Side-chain swaps in a minibinder against an archaeal Archease domain-containing protein

Target, an Archease domain-containing protein from Archaea: MKMRYEYLNHTADLKIRAYGKTLEEAFANVAIAGFGFLTDTKKIKKKIEKKISISTNRLESLLYDFLEQLLFMLDTDGFITAEIKDMKITEEKTSEYSSKMNITEDKKNKKFSLQCFALGDNYQNYEVKGNIKSVTYSEMKIEKTKDGLIVEVVLDI

Starting minibinder: PTDEEYHELSELLQRYVRLRARIAASGKGPTPAERRELSSLARRIYRRKEAMGPGFRVEDLEEYTPPFAREPVLAALPEVLRERA

A model of the two together, with the target as the first chain:
């Protein structure tokens, strides 16, 4: 499977299907596809590096927060991402970090963490078309296949 | 208030903050569509906060807001509530 991502038909929003041999690769590819809607990411210089560290209790929330942080940096700091480097996603079971947990630990038996670096530049140096209003949980899918991972997300444009 | 209510309020505020930042960066003020979206978000934020009642705690909103968005979200809430009151 050589294709990193594709844009799927959707009535009003942007639907992305991204691929990867690993979860990290698929997450990175869906992120780059999001910015690929706004501009040609291959032309963005990698002058600035930003560290990302996120934890959630669900994998879907991890994807959501990851993409939202990238959009937040674009809208508040002017930073547009061209590449995701050194991504690591880890899963921890309840027994490993539950020594201080209350009676709700059974409902949250997993913790997902994501760390990476976003490389990019100030968006004002490039022709940026359109905008992404938000990431949505609508039609979000993270699916294991025999060839790797498929990640689908809908972005509100 | 429930976990879901705090999540929704946080998400609405994050959208509001990002839209405000995008408009400010444009240097041209909001378009008619952006003005309508800001008004819609502000009304939804106000109604969600009002529905959460006297049990609402700012500390809980902060906890449900990702660290990268906490400062601007917490700053925006009182501004939205003041303008809609």
């Amino acid at each position: 499977m050589k294709m990193r991502y594709e844009y799927l038909n959707h009535t009003a929003d942007l639907k992305i299907r991204a691929y990867g041999k690993t979860l990290e690769e698929a997450f990175a590819n869906v992120a780059i596809a999001g910015f690929g809607f706004l501009t040609d990411t291959k032309k963005i210089k990698k002058k600035i590096e930003k560290k990302i560290s996120i934890s959630t209790n669900r994998l879907e929330s991890l994807l959501y927060d990851f993409l939202e942080q990238l959009l937040f940096m674009l809208d508040t700091d002017g930073f547009i991402t061209a590449e995701i480097k050194d991504m690591k996603i880890t899963e921890e079971k309840t027994s490993e970090y539950s020594s201080k947990m209350n009676i709700t630990e059974d409902k949250k038996n997993k913790k997902f963490s994501l760390q990476c670096f976003a490389l990019g530049d100030n968006y004002q140096n490039y022709e940026v078309k359109g905008n992404i209003k938000s990431v949505t949980y609508s039609e979000m899918k993270i699916e294991k296949t025999k060839d790797g991972l498929i990640v689908e997300v809908v972005l509100d444009i | 208030p429930t976990d879901e209510e705090y999540h929704e309020l946080s998400e609405l505020l994050q959208r509001y903050v990002r839209l405000r930042a995008r408009i400010a960066a444009s240097g041209k003020g909001p378009t008619p569509a952006e003005r309508r979206e800001l008004s819609s978000l502000a009304r939804r934020i106000y109604r969600r906060k009002e529905a959460m009642g006297p049990g609402f705690r700012v500390e809980d909103l902060e906890e449900y807001t990702p660290p990268f968005a906490r400062e601007p979200v917490l700053a925006a809430l009182p501004e939205v509530l003041r303008e809609r009151a």

All structures and binding effects described here were computed, and none was measured.

The first variant carried R18D, in helix 1 of the binder. The starting design had no reliable placement on the target, so no partners could be assigned to R18. Predicted binding was weaker with the swap, and the starting design was kept. The variant could not be placed reliably either, which left no contacts to explain the difference.

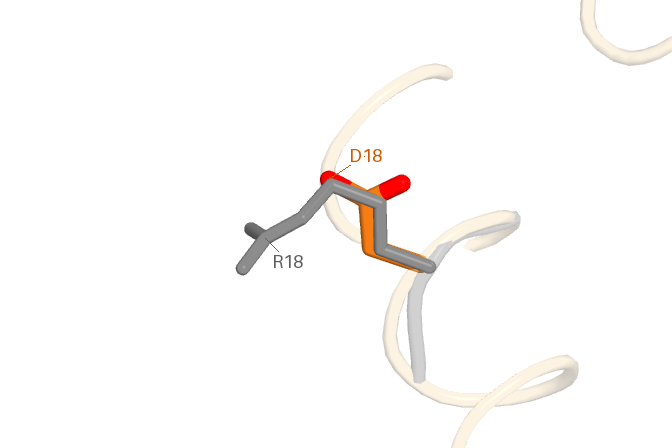
R18D, with the old binder overlaid on the new pose, the old side chain gray and the new one orange; target residues, blue in other close-ups, are too distant to appear. Throughout, dashed lines are the polar contacts of just the one model drawn; only those that persist from model to model count as bonds in the text.

A25R, farther along helix 1, replaced an alanine that likewise had no assignable partners. Predicted affinity was much higher, and this became the best design so far. The binder now took up a defined position, with R25 hydrogen-bonding to the backbone of target T76 and resting against target D77, G78 and Y123. A long, positive side chain probably suited this acidic helix end, reaching groups that alanine could not.

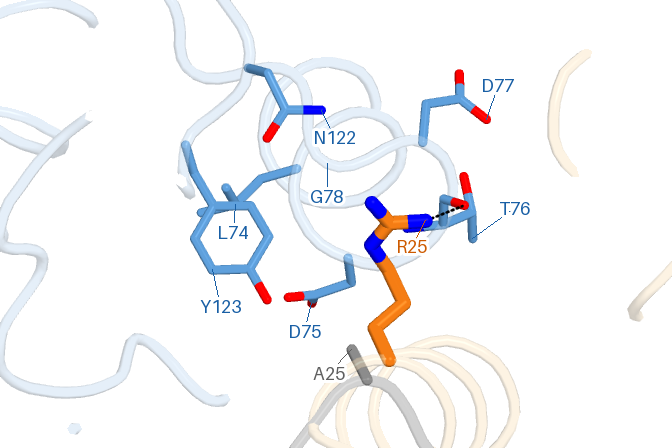
A25R with target T76, D77, G78, Y123 and their neighbours.

In helix 1, R22V replaced an arginine that lay against target D75 and N131, forming a salt bridge with the first and a hydrogen bond with the second. The swap was expected to hurt and was dropped. V22 touched only D75, and binder R25 shifted its hydrogen bond from the backbone of target T76 to that of L74. The likely cost was the loss of polar bonds that valine cannot make.

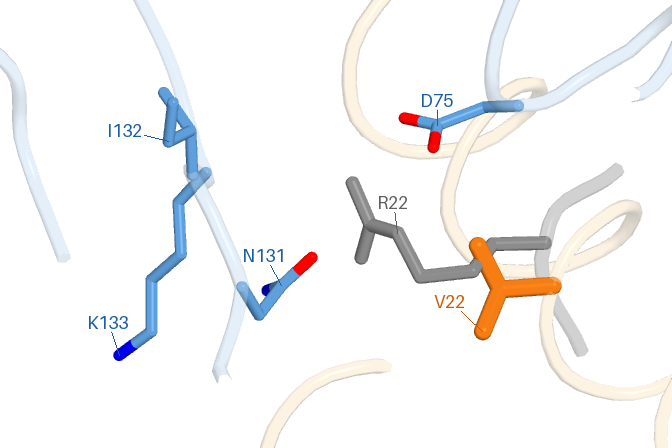
R22V beside target D75, N131, I132 and K133.

E63N removed a negative charge from binder helix 3, where E63 had no consistent contact with the target. Predicted affinity was much lower, so E63 stayed. The variant no longer had a dependable position on the target, a result that the direct contacts did not explain.

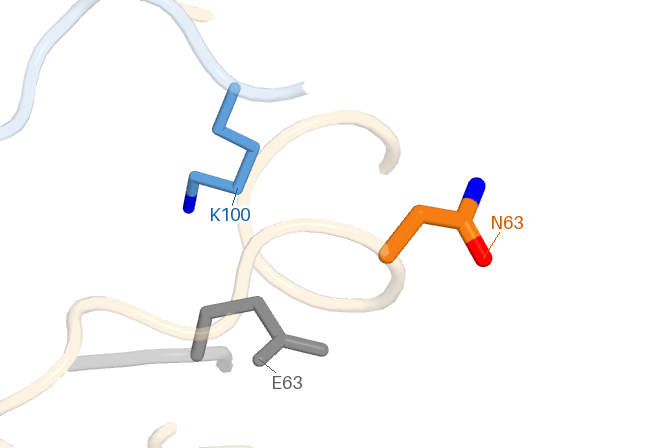
E63N, overlaid on the earlier design's pose, with target K100.

The next swap was R18L. In the best design so far, binder R18 formed salt bridges with target E68 and D75, lay across L71, F72 and D75, and hydrogen-bonded to the backbone of I132 and K133. Predicted binding became far weaker, and the swap was discarded. No trustworthy arrangement of the complex emerged. Leucine offers a nonpolar surface but no charge or side-chain hydrogen bonds, which suggested that the polar tip of the arginine mattered.

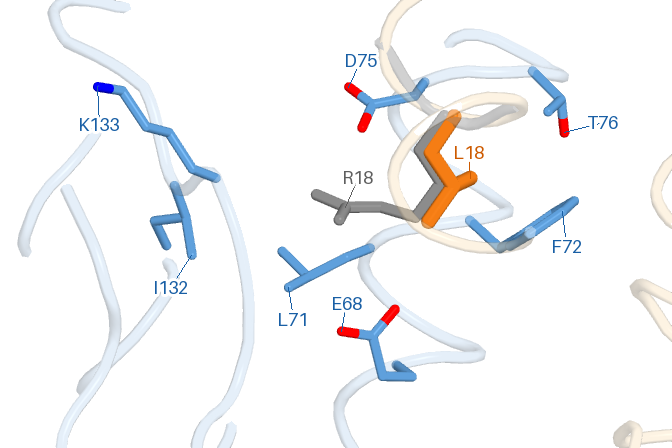
R18L, overlaid on the earlier design's pose, among target E68, L71, F72, D75, I132 and K133.

In binder helix 2, E37D shortened an acidic side chain that rested against target K133. Predicted affinity was essentially unchanged, and E37 was retained. D37 formed a salt bridge with the same lysine, so either acid seemed an acceptable neighbour for that positive charge.

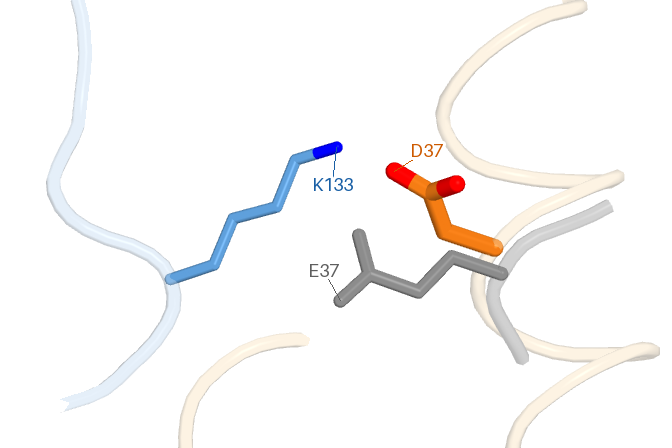
E37D next to target K133.

R18E reversed the charge of the binder arginine that bridged target E68 and D75 and bonded to the backbone of I132 and K133. This swap was expected to hurt badly and was not kept. The binder again lacked a well-defined position. Glutamate could not donate those hydrogen bonds and was probably repelled by the target's acids, in keeping with the earlier result for aspartate.

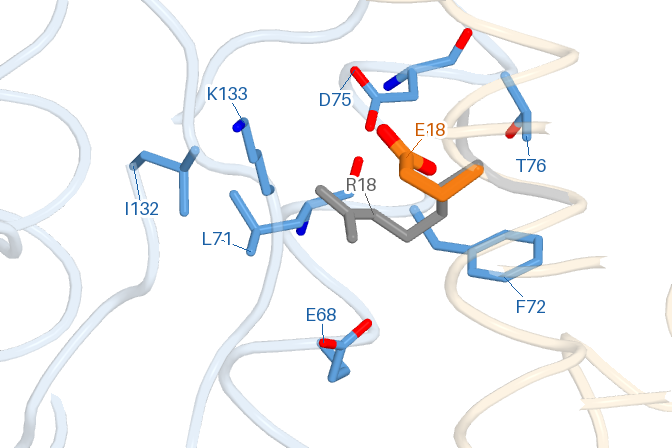
R18E, overlaid on the earlier design's pose, with target E68, L71, F72, D75, I132 and K133.

Q14R changed a helix 1 glutamine that only grazed target F72. Predicted binding was stronger, and the swap joined A25R in the best design so far. R14 lay against target E68 and formed a salt bridge with it, while binder R18 gave up its own bridge to that residue. Binder E11 gained a hydrogen bond to target Y64, and binder R25 traded its bond to target T76 for one from its own backbone to target Y123. Giving E68 a separate positive partner plausibly accounted for the gain.

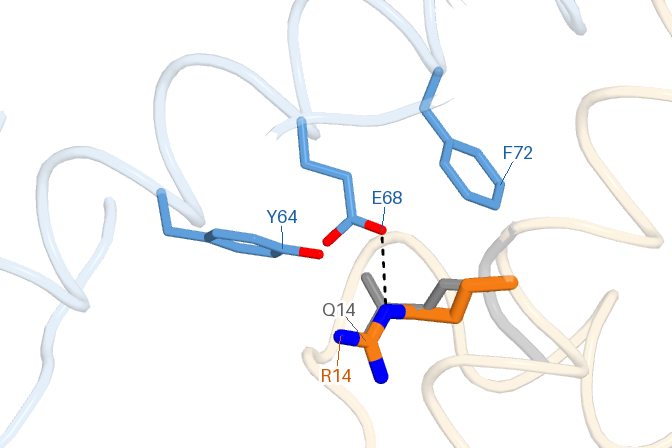
Q14R with target Y64, E68 and F72.

R25G removed the side chain of binder R25, which at this stage leaned on target Y123 and bonded to it through the binder backbone. Predicted affinity stayed about level, and R25 remained. G25 only brushed target Y123 and Q124, and the bond from binder E11 to target Y64 disappeared. Despite the large effect of A25R, the arginine appeared dispensable here, perhaps because R14 now helped hold the binder in place.

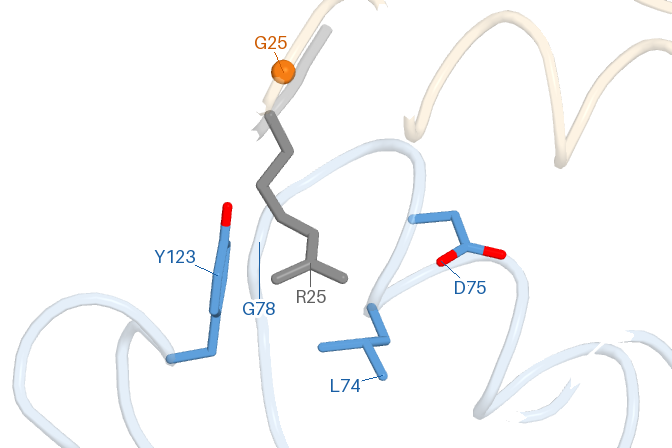
R25G near target L74, D75, G78 and Y123.

R18L was then tried with R14 present. Here binder R18 lay on target L71, F72 and D75, with a salt bridge to D75 and hydrogen bonds to the backbone of I132 and K133. Predicted affinity was far lower, and arginine was kept. This time the complex remained defined, and L18 touched the same L71, F72 and D75 but made none of the polar bonds. Contacts from binder E11, R15 and P72 to target Y64, S134 and F72, respectively, were also lost. Nonpolar contact alone seemed insufficient at this position.

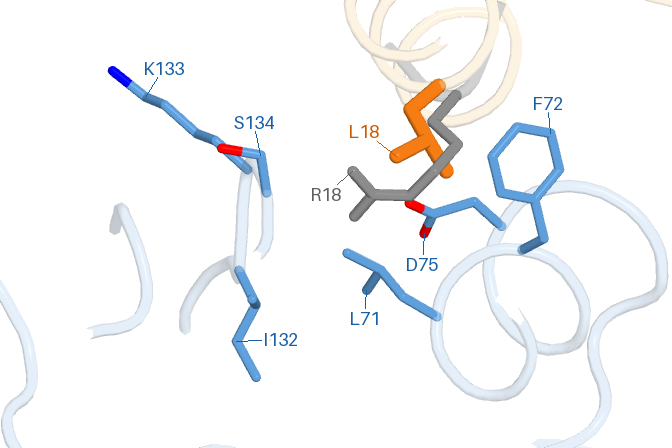
R18L among target L71, F72, D75, I132, K133 and S134.

E37F put an aromatic ring in place of the helix 2 glutamate that touched target K133. The variant had weaker predicted binding and was set aside. F37 still touched the lysine but offered it no opposite charge. Together with the neutral result for aspartate, this suggested that charge mattered more than side-chain length here.

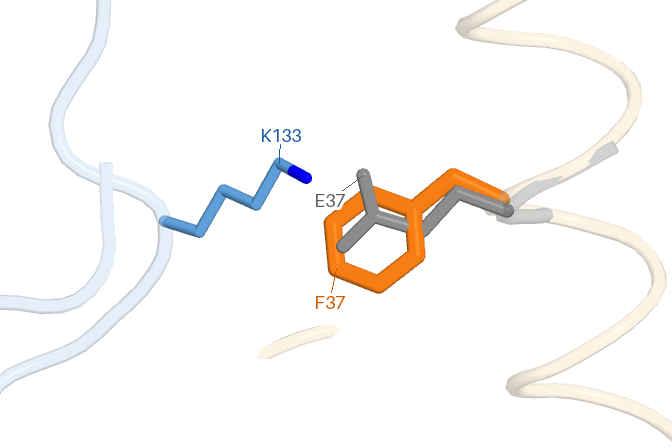
E37F beside target K133.

A21D introduced an acid into helix 1, where alanine sat against target T76. It was expected to make little difference, and A21 was retained. D21 kept that contact, and binder R25 regained its hydrogen bond to the backbone of target T76. The position apparently tolerated a small charged side chain without any net benefit.

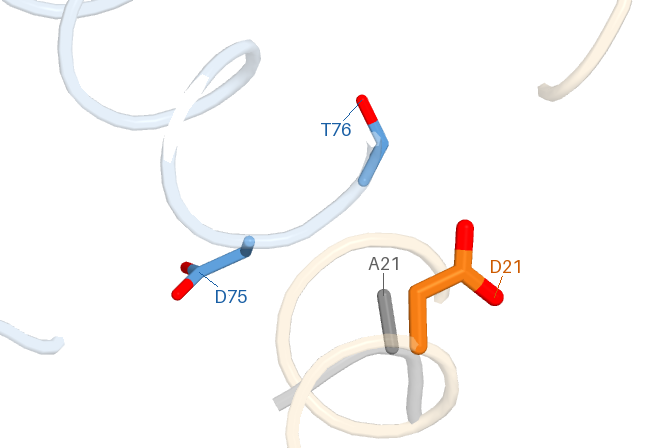
A21D with target D75 and T76.

In binder helix 4, A69V enlarged a residue in contact with target F72. Predicted affinity was lower, so alanine stayed. V69 still met F72, while binder R14 gained a salt bridge to target D65 and binder R25 lost its backbone bond to target Y123. The branched valine may have been too bulky for this spot, nudging the binder enough to alter distant contacts.

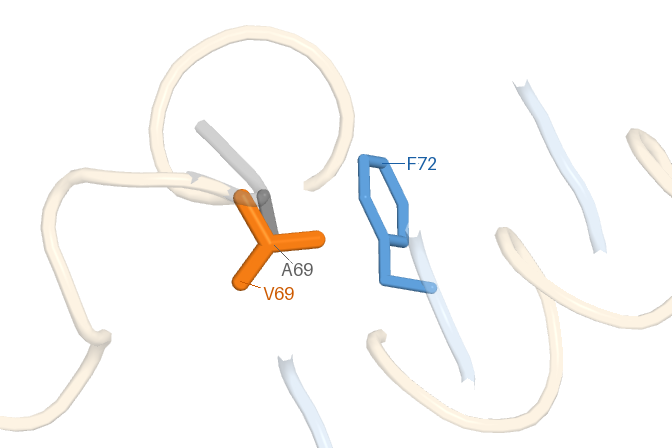
A69V against target F72.

E11L replaced the helix 1 glutamate that hydrogen-bonded to target Y64. The swap was expected to help and was carried into the best design so far. L11 lay against Y64, binder R14 added a salt bridge to target D65, and binder R25 bonded to the backbone of target D75 and T76. Meanwhile, binder R15 lost contact with target S134, and binder R22 lost its salt bridge to target D75. Leucine probably suited the tyrosine ring, and removing a negative charge near an acidic target helix may also have contributed.

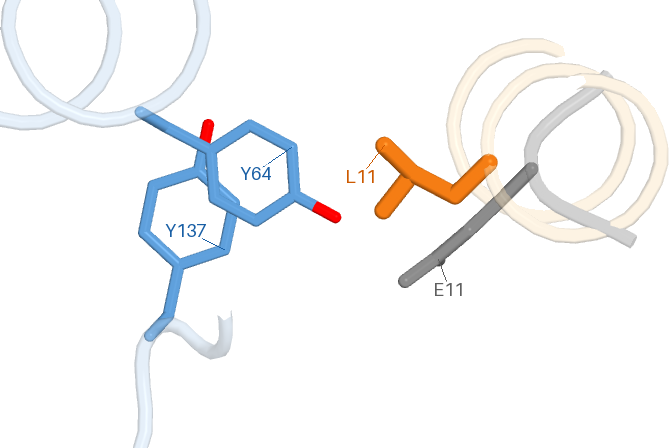
E11L with target Y64 and Y137.

F68Y added a hydroxyl to the binder's helix 4 phenylalanine, which nestled among target D65, E68, Q69 and F72. Binding was predicted to be weaker, and the swap was not adopted. Y68 hydrogen-bonded to target E68 and the backbone of D65 while still touching E68, Q69 and F72. Binder R22 recovered its salt bridge to target D75, but binder R25 lost its bond to that residue's backbone. The new hydrogen bonds may not have repaid the cost of taking the hydroxyl out of water.

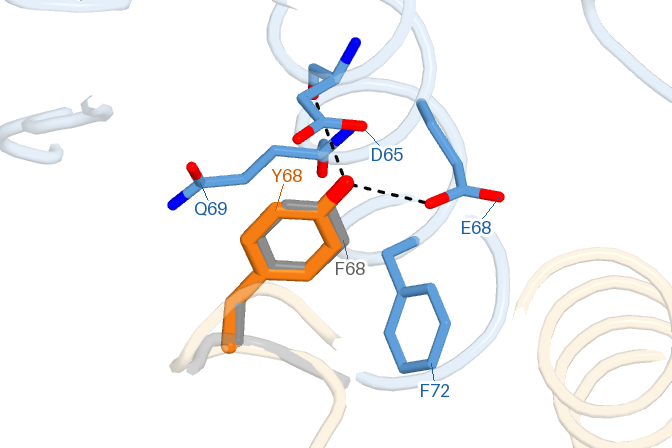
F68Y among target D65, E68, Q69 and F72.

The best design overall combined E11L, Q14R and A25R. Its interface was modelled with confidence, and its predicted affinity was much higher than that of the starting design.

Final minibinder: PTDEEYHELSLLLRRYVRLRARIARSGKGPTPAERRELSSLARRIYRRKEAMGPGFRVEDLEEYTPPFAREPVLAALPEVLRERA

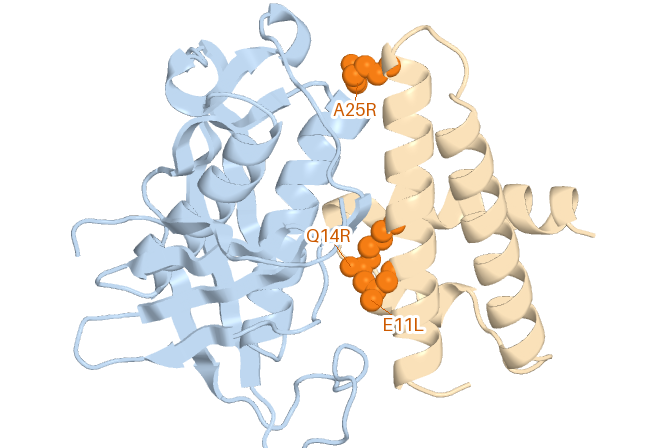
The whole final complex, with the target pale blue, the binder pale orange and the side chains changed by E11L, Q14R and A25R as orange spheres.

Overall, the predictions favored a row of arginines on binder helix 1 facing the target's acidic D65, E68 and D75. The clearest requirement was binder R18, which paired with target D75 and bonded to the backbone of I132 and K133. Arginine was also preferred to glutamine at binder position 14, opposite target D65 and E68, and to valine at position 22, beside target D75 and N131. At binder position 25, arginine was far better than alanine in predicted affinity, although glycine did about as well once R14 was present.

Around these charges, the predictions favored well-fitting nonpolar side chains on the binder: leucine at position 11 against target Y64, phenylalanine at 68 along the acidic helix, and a small alanine at 69 against target F72. That ring was also contacted by binder V17 and P72, neither of which was varied. Either acid served at binder position 37 beside target K133, and position 21 accepted alanine or aspartate.

The predictions disfavored acids or leucine at binder position 18, valine at 22 or 69, phenylalanine at 37 and tyrosine at 68. They also went strongly against asparagine at 63, for no reason evident in the contacts. An added hydrogen bond or salt bridge did not by itself mean stronger predicted binding.